Designing a minibinder for a (2Fe-2S)-binding protein from Bacteroidia

Target sequence: MNNMFQVCAKCGTPAITLNKEAVEDKTGKELNLSDKEKIYTCPNPSCEIAYFTKELTFKSEDLFVPLFYKDKSDNVPICYCSNLTRGEIKNAVKNGSKTIDDVQVFTGKNMTGNCKIKNPVGQCCRNAFLYEIEQALGQKPSGFDFKPCSCCS

Starting binder: DDELEEAIELIERVKQKLKALEEKSSDDDAQNLIFFLWNIVDELEDIIEEFEEDGIDDREELEELLKFAKNMYKFIENALEKIEEEKEEED

Predicted complex (target, then binder):
Amino acid sequence: MNNMFQVCAKCGTPAITLNKEAVEDKTGKELNLSDKEKIYTCPNPSCEIAYFTKELTFKSEDLFVPLFYKDKSDNVPICYCSNLTRGEIKNAVKNGSKTIDDVQVFTGKNMTGNCKIKNPVGQCCRNAFLYEIEQALGQKPSGFDFKPCSCCS
Amino acid sequence: DDELEEAIELIERVKQKLKALEEKSSDDDAQNLIFFLWNIVDELEDIIEEFEEDGIDDREELEELLKFAKNMYKFIENALEKIEEEKEEED
């Protein structure tokens, strides 16, 4: 399979492609993809499929860590590099934090720049982090910037 | 290029539908999905920028992008229709 774009075979949701190393980190499995094959994550929180190729699937229950876009618990990581959880972000906001920097100071957990491997979509966690802060503040999302930040490039 | 222009216009229509879905949805699960759909839109726009800057060196890739954008548009449209059906059933 050499398509850049796919939909989830189970739920039909448009899927996000990512680097195989992030999936190998989450599953403990070495993926022997050909040069043209891609792997995807299903972003649908109601779908059991976490990662898939044309021939392979991994369910959320098969992973070493829960995915922040599927798991609603406060124990789920939002920054996987530092193991900063949804609950820790909520608590920091409850105590006055309003920015990523505020939360990092409050928790003592800083983004460490291994997001390409650790993040479950192979991207910088900045936007997911901002989204969680904004949800905890009861604010509408201020916007999305999906470009890598300096710590993850 | 007519296909590139068609893709650009379709992505703008996808963005308009996605904004409408965001405004009509109140559920946290829907907002997480909308967040990732915006991720996909940003990736499509990056690919379009590469085509505009470097030229279309892979016509098949542009055609796959266009097909995917059409599927994404239909997915969002169906989601909007489900929201409207649920409101009617509550009456």
């Amino acid at each position: 399979m050499n398509n850049m774009f796919q939909v989830c075979a189970k739920c039909g949701t448009p899927a996000i492609t990512l680097n195989k190393e992030a999936v190998e980190d989450k599953t403990g499995k070495e993926l022997n993809l050909s040069d043209k094959e891609k792997i995807y994550t299903c972003p649908n929180p109601s779908c059991e499929i976490a990662y898939f190729t044309k021939e392979l699937t991994f369910k959320s229950e098969d992973l070493f860590v829960p995915l922040f876009y599927k798991d609603k618990s406060d124990n789920v990581p939002i920054c996987y590099c530092s193991n900063l959880t949804r609950g820790e972000i909520k608590n920091a906001v409850k105590n006055g934090s309003k920015t990523i920097d505020d939360v990092q100071v409050f928790t003592g957990k800083n983004m460490t720049g291994n997001c390409k491997i650790k993040n479950p979509v192979g991207q910088c966690c900045r936007n997911a982090f901002l989204y969680e802060i904004e949800q905890a503040l009861g604010q509408k999302p201020s916007g999305f910037d999906f470009k890598p930040c300096s710590c993850c490039s | 290029d007519d296909e590139l222009e068609e893709a650009i216009e379709l992505i703008e229509r996808v963005k308009q539908k996605l904004k409408a879905l965001e405004e009509k949805s109140s559920d946290d699960d829907a907002q997480n999905l909308i967040f990732f759909l915006w991720n996909i839109v940003d990736e499509l726009e990056d690919i379009i920028e590469e085509f505009e800057e470097d030229g279309i060196d892979d016509r098949e890739e542009l055609e796959e992008l266009l097909k995917f954008a059409k599927n994404m548009y239909k997915f969002i449209e169906n989601a909007l229709e489900k929201i409207e059906e649920e409101k009617e059933e509550e009456d």

Every structure here is computed, and every judgement about binding is drawn from those predictions rather than from measurement.

1. What does F75K do to the starting binder? F75, in the binder's third helix, rests against target T13 and P14. The mutation is predicted to be damaging, and the start remains the best design so far. The binder can no longer be placed reliably, perhaps because a flexible, charged lysine covers this loop poorly compared with a flat ring.

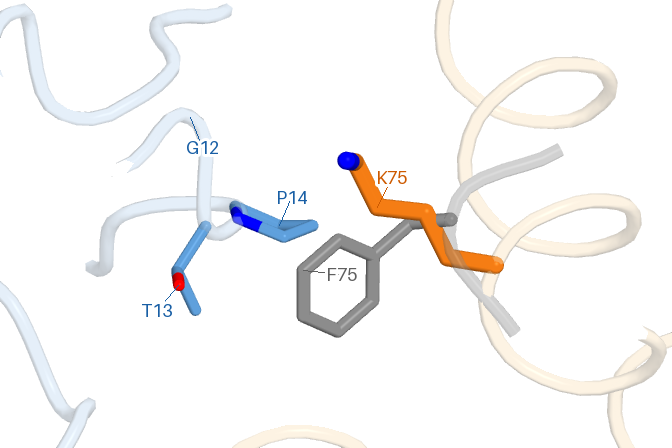
Binder mutation F75K beside target G12, T13 and P14, with the old side chain gray, the new one orange and target residues blue. In every panel, a dashed line is a polar contact in that particular model; the discussion ignores those that don't recur across predictions.

2. How do L37A and F68V fare together? Binder L37, in the second helix, touches target P14, while binder F68, in the third, meets target F5, Q6 and P14. This design is inferior by the score and is set aside. Its position on the target is uncertain. Both mutations remove nonpolar bulk around P14, a plausible cause, though their effects cannot be separated.

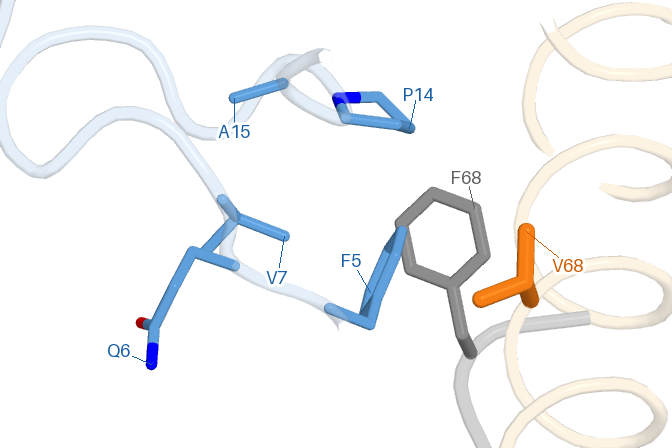
Binder mutation F68V with target F5, Q6, V7, P14 and A15.

3. What happens when L65Q accompanies F75K? In the binder's third helix, L65 lies against target F5, and F75 against target T13 and P14. The pair is predicted to be damaging and is dropped. Again no dependable arrangement emerges. Since F75K is harmful alone, this says little about glutamine at 65.

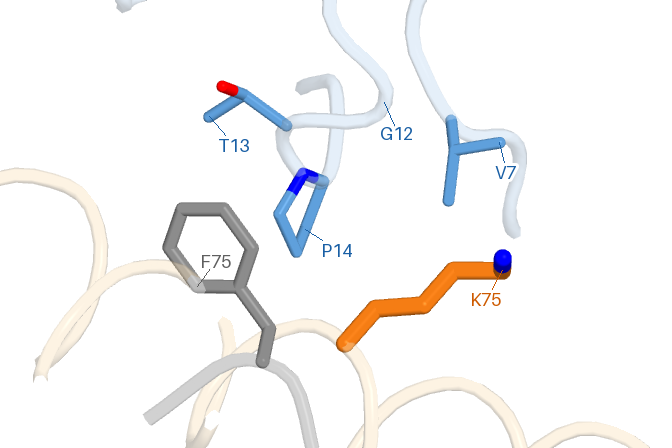
Binder mutation F75K with target V7, G12, T13 and P14.

4. What comes of F35P, in the binder's second helix? The phenylalanine contacts target N127 and F144. The design is far superior by the score and becomes the best so far. Proline keeps F144 and meets target Y131, while binder L33 gains target T13 and binder F36 loses target V121. Proline often disrupts helices, but here a compact nonpolar residue may let the helix settle more closely against the target's aromatic rings.

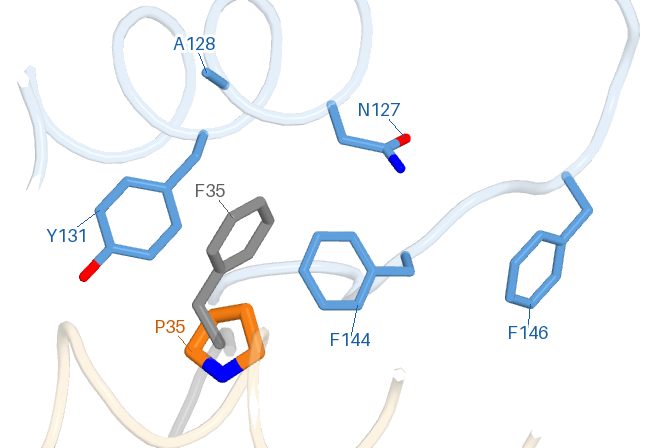
Binder mutation F35P among target N127, Y131, F144 and F146.

5. With P35 carried forward, what do D29T and M72Q bring? Binder D29, in the second helix, touches target P45 and forms a salt bridge with target K72. Binder M72, in the third, contacts target P14. The combination is predicted to be severely damaging and is discarded. The modelled complex becomes unreliable. Removing the charge pair, putting a polar group beside P14, or both could be responsible.

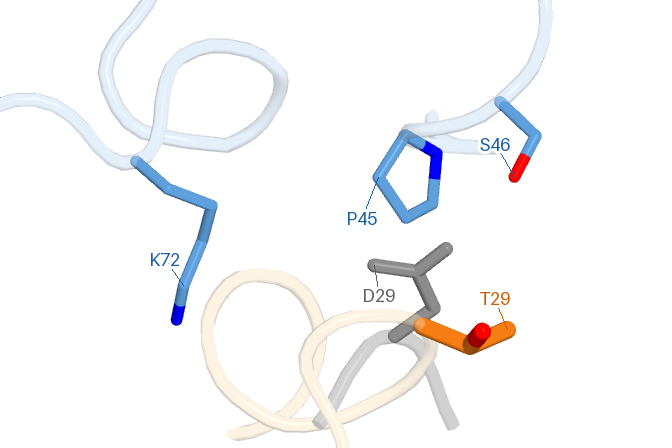
Binder mutation D29T near target P45, S46 and K72.

6. How does P35E compare with the best design so far? Binder P35 sits against target Y131 and F144. The new design is inferior by the score, so proline stays. Glutamate retains only F144, and binder N32 loses a hydrogen bond to Y131. New contacts elsewhere, including a hydrogen bond from binder D28 to target Q135, evidently do not compensate. A charged group probably suits this aromatic patch poorly.

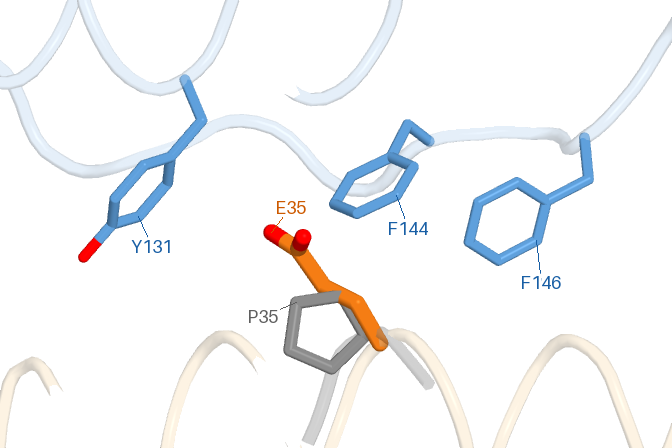
Binder mutation P35E beside target Y131, F144 and F146.

7. What is the effect of I40L? Binder I40, in the second helix, lies against target P14 and I16. The mutation is predicted to be advantageous and joins the best design so far. Leucine keeps both partners. Elsewhere, binder N32 leans on target Y131, binder N71 reaches target V7, and binder E64 hydrogen-bonds to the backbone of target M4. Leucine branches farther from the backbone than isoleucine, which may seat the whole binder better.

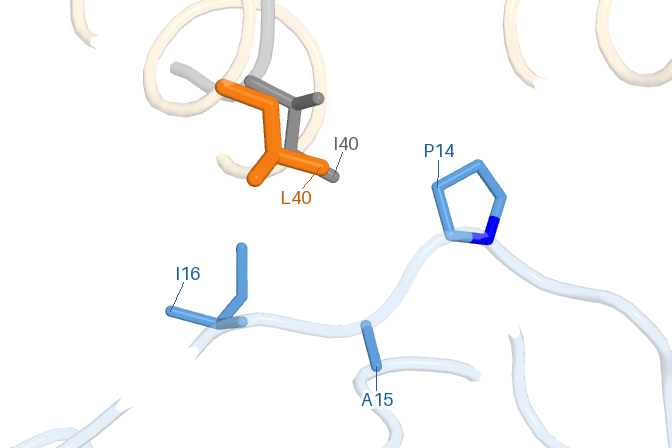
Binder mutation I40L against target P14, A15 and I16.

8. Does E64D make a difference? Binder E64, in the third helix, supplies that hydrogen bond to the backbone of target M4. The mutation is predicted to be tolerated, with no real gain, so E64 remains. Aspartate makes the same bond, although binder N32 no longer leans on target Y131. Either carboxylate seems able to reach the target's flexible-looking N-terminal loop.

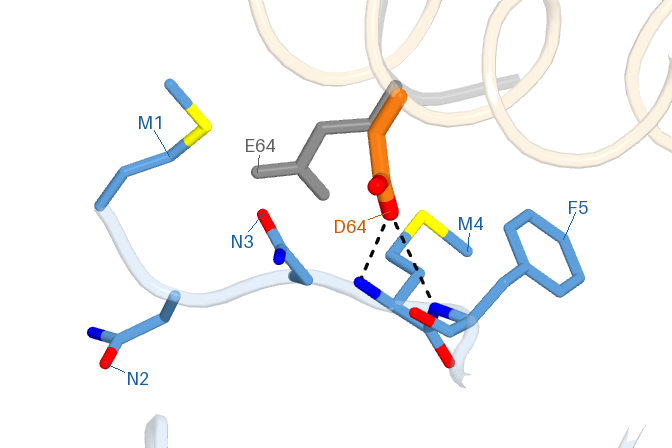
Binder mutation E64D alongside target M1 to F5.

9. What follows from L40Y? Binder L40 contacts target P14 and I16. The design is far inferior by the score, and leucine is retained. Tyrosine touches target A15 and I16 and hydrogen-bonds to the backbone of P14, A15 and I16. However, binder L37 loses P14, and binder E61 loses target M4. The large ring probably displaces its neighbors, showing that added hydrogen bonds need not mean a better fit.

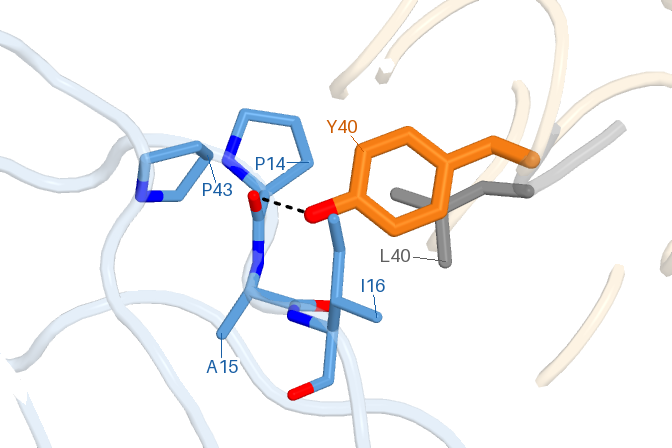
Binder mutation L40Y with target P14, A15, I16 and P43.

10. How does the design respond to L33N? Binder L33, in the second helix, nestles against target T13 and P43. The mutation is predicted to be very damaging and is not kept. Asparagine only grazes target P43, N44 and P45. Binder N32 also loses target Y131, and binder L37 loses target P14. A polar amide likely cannot replace the nonpolar surface that leucine offers these loops.

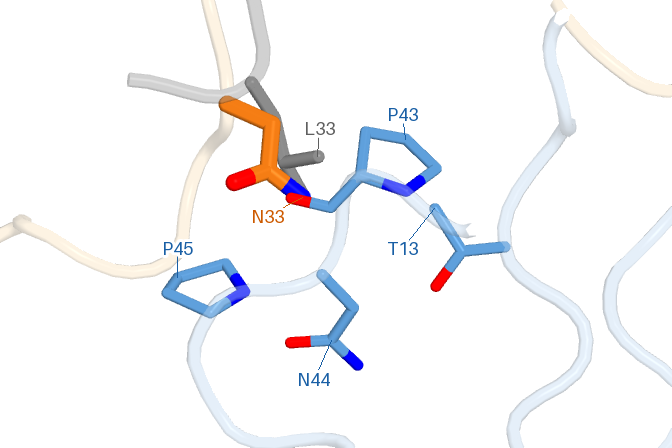
Binder mutation L33N near target T13, P43, N44 and P45.

11. What do N32M and N39F do in the binder's second helix? N32 touches and hydrogen-bonds to target Y131, while N39 contacts target F146. The design is superior by the score, and both mutations are carried forward. M32 spans target P45, F68, Y69 and Y131, and F39 meets target I16, F144 and F146. Binder F36 regains target V121, while binder D29 loses a hydrogen bond to target S46. Broader hydrophobic burial probably outweighs the lost bonds, though neither mutation can be credited alone.

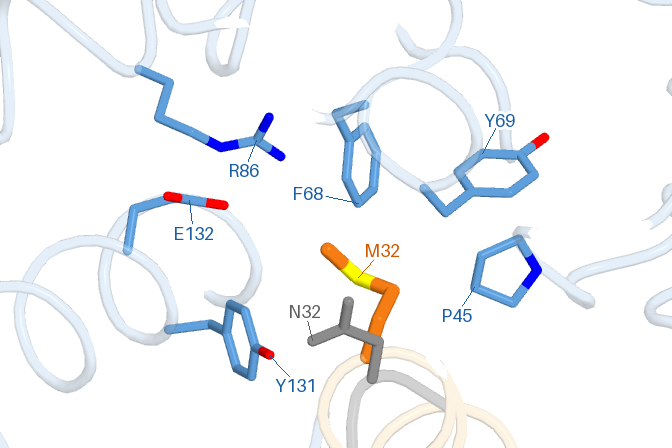
Binder mutation N32M among target P45, F68, Y69 and Y131.

12. What does L33N do with M32 and F39 in place? Binder L33 still contacts target T13 and P43. By the score, the result is far inferior to the best design so far, so leucine stays. Asparagine again merely brushes target P43, N44 and P45. This time no other contacts change, which strengthens the inference that leucine's own packing matters.

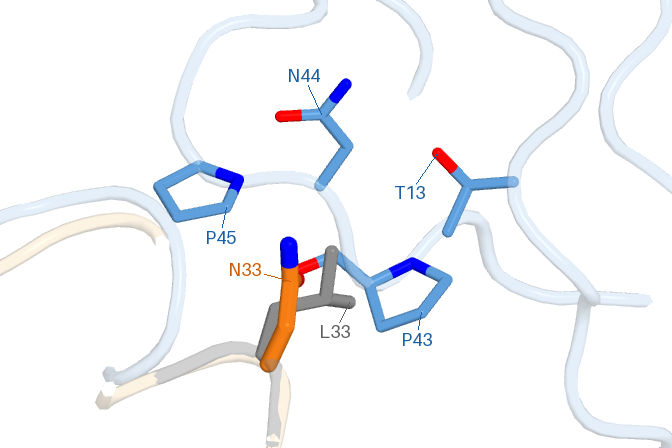
Binder mutation L33N with target T13, P43, N44 and P45.

13. Where do E43Q and F75Y lead? Binder E43, in the second helix, has no lasting partner on the target, while binder F75 now covers target G12, T13 and P14. The pair is predicted to be tolerated without improving the design, and is not adopted. Q43 also lacks a steady partner. Y75 keeps all three contacts and adds a hydrogen bond to T13. Together with the lysine result, this suggests that the ring is the useful feature.

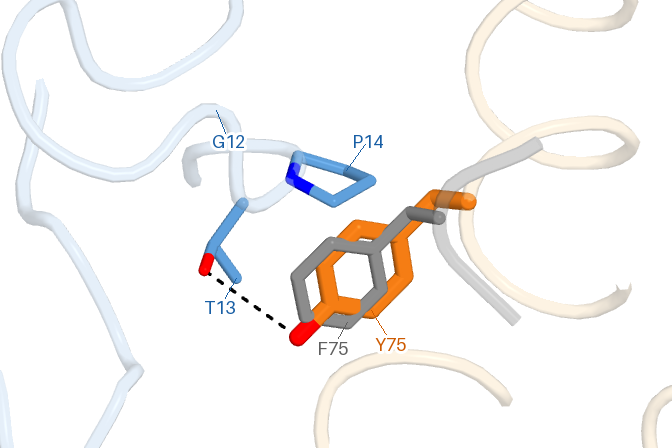
Binder mutation F75Y over target G12, T13 and P14.

14. What about D29Y with L65E? Binder D29 contacts target P45 and pairs with target K72, whereas binder L65 now only skims target F5. The combination is predicted to be strongly damaging and is left behind. Y29 finds no stable partner, and E65 lies against F5. Binder M32 loses P45, L33 loses target T13, and E64 loses its bond to target M4. The missing salt bridge and a charge beside a hydrophobic ring are both possible causes.

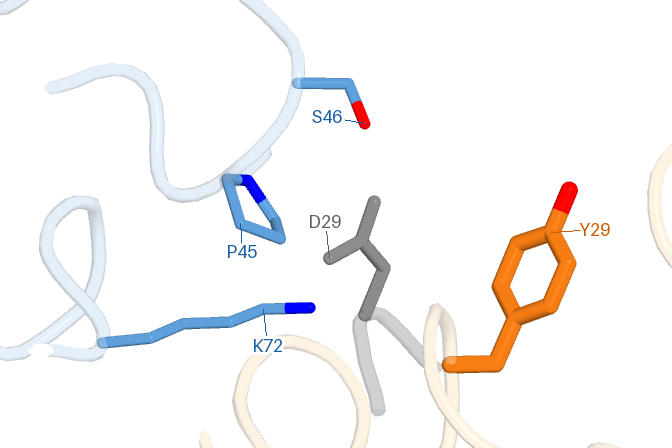
Binder mutation D29Y near target P45, S46 and K72.

15. How does P35V fare? Binder P35 touches target Y131 and F144. The two designs are about level by the score, so proline remains. Valine keeps both partners, although binder M32 loses target P45 and binder L33 loses target T13. Since phenylalanine and glutamate both do worse than proline, this position seems to favor a small nonpolar side chain, with no special need for proline's ring.

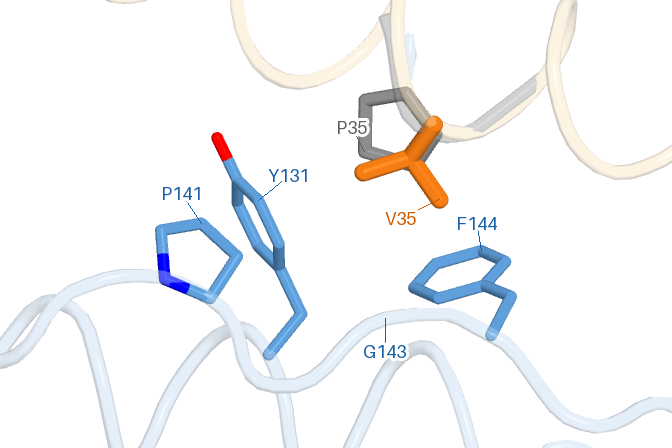
Binder mutation P35V beside target Y131, P141, G143 and F144.

16. What does the binder mutation F68M change? The binder's phenylalanine meets target F5, Q6 and P14. Methionine is predicted to be tolerated but offers no gain, so phenylalanine stays. M68 holds F5 and Q6 while giving up P14. A long nonpolar side chain apparently suffices here, even without an aromatic ring.

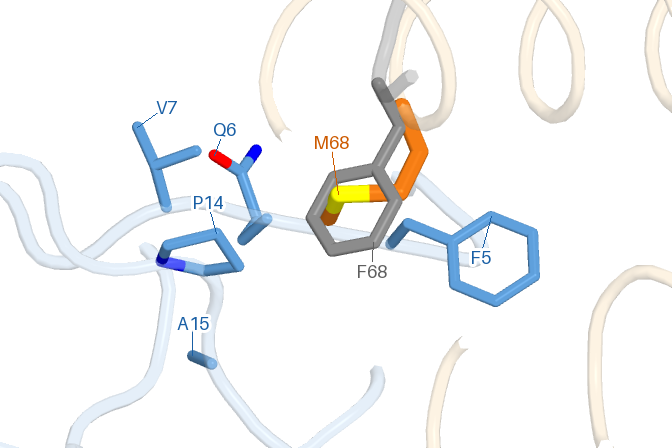
Binder mutation F68M with target F5, Q6, V7, P14 and A15.

17. How does E64D behave alongside M32 and F39? Binder E64 still hydrogen-bonds to the backbone of target M4. The design is essentially unchanged by the score, and glutamate is kept. Aspartate touches target N3 and bonds to the backbone of both M4 and F5. Further hydrogen bonds link binder E23 to target K140 and binder M32 to target Y131. The contacts do not explain why these additions bring no benefit.

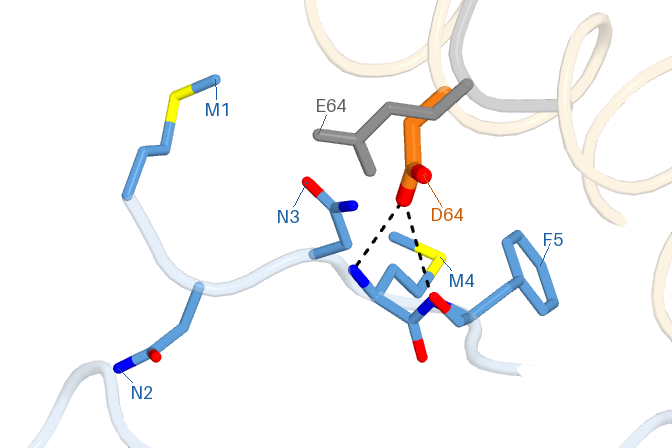
Binder mutation E64D with target M1, N2, N3, M4 and F5.

18. What results from E61A? Binder E61, in the third helix, lies against target M4. The mutation is predicted to be tolerated, with about the same result, and the best design so far stands. Alanine contacts target M1 instead, suggesting that the glutamate side chain contributes little at this edge.

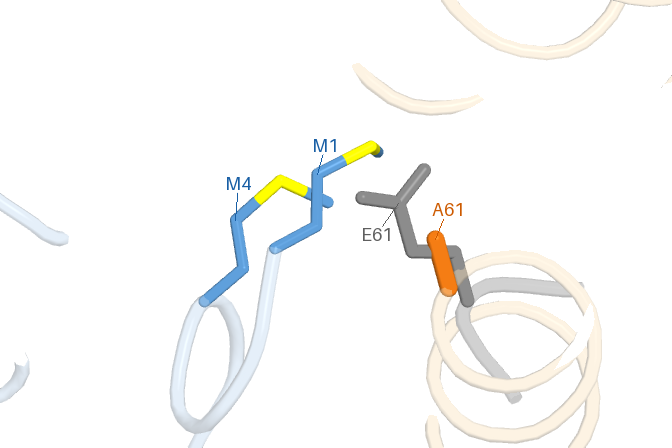
Binder mutation E61A near target M1 and M4.

The best design overall is design 11, which carries N32M, F35P, N39F and I40L. It is far superior to the start by the score, and its interface is predicted with confidence.

Final binder: DDELEEAIELIERVKQKLKALEEKSSDDDAQMLIPFLWFLVDELEDIIEEFEEDGIDDREELEELLKFAKNMYKFIENALEKIEEEKEEED

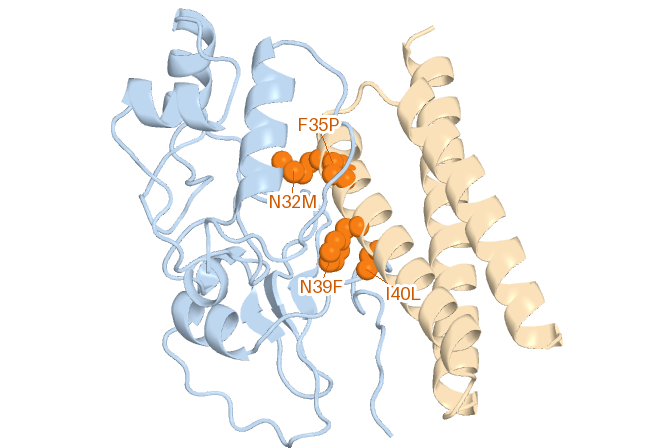
The whole final complex, with the target pale blue, the binder pale orange and the side chains that differ from the start as orange spheres.

For this target, the predictions favor a largely nonpolar face built from two helices. On the binder's second helix, they favor leucine at 33 against target T13 and P43, a small nonpolar residue at 35 against target Y131 and F144, and leucine at 40 against target P14 and I16. M32 and F39, tested only together, extend coverage across the target's aromatic residues. Binder F36 lies between them, contacting target I16, P43, F68, Y69 and V121, but is never varied.

On the binder's third helix, the predictions favor an aromatic ring at 75 over target G12 to P14, and accept phenylalanine or methionine at 68 and either acidic residue at 64. Position 61 appears forgiving. Binder D29, with its salt bridge to target K72, and L37 and M72, beside target P14, seem worth preserving, though each is changed only as part of a pair.

The predictions argue against asparagine at binder position 33, glutamate or a bulky ring at 35, tyrosine at 40 and lysine at 75. Overall, they reward well-fitted nonpolar side chains more than extra hydrogen bonds.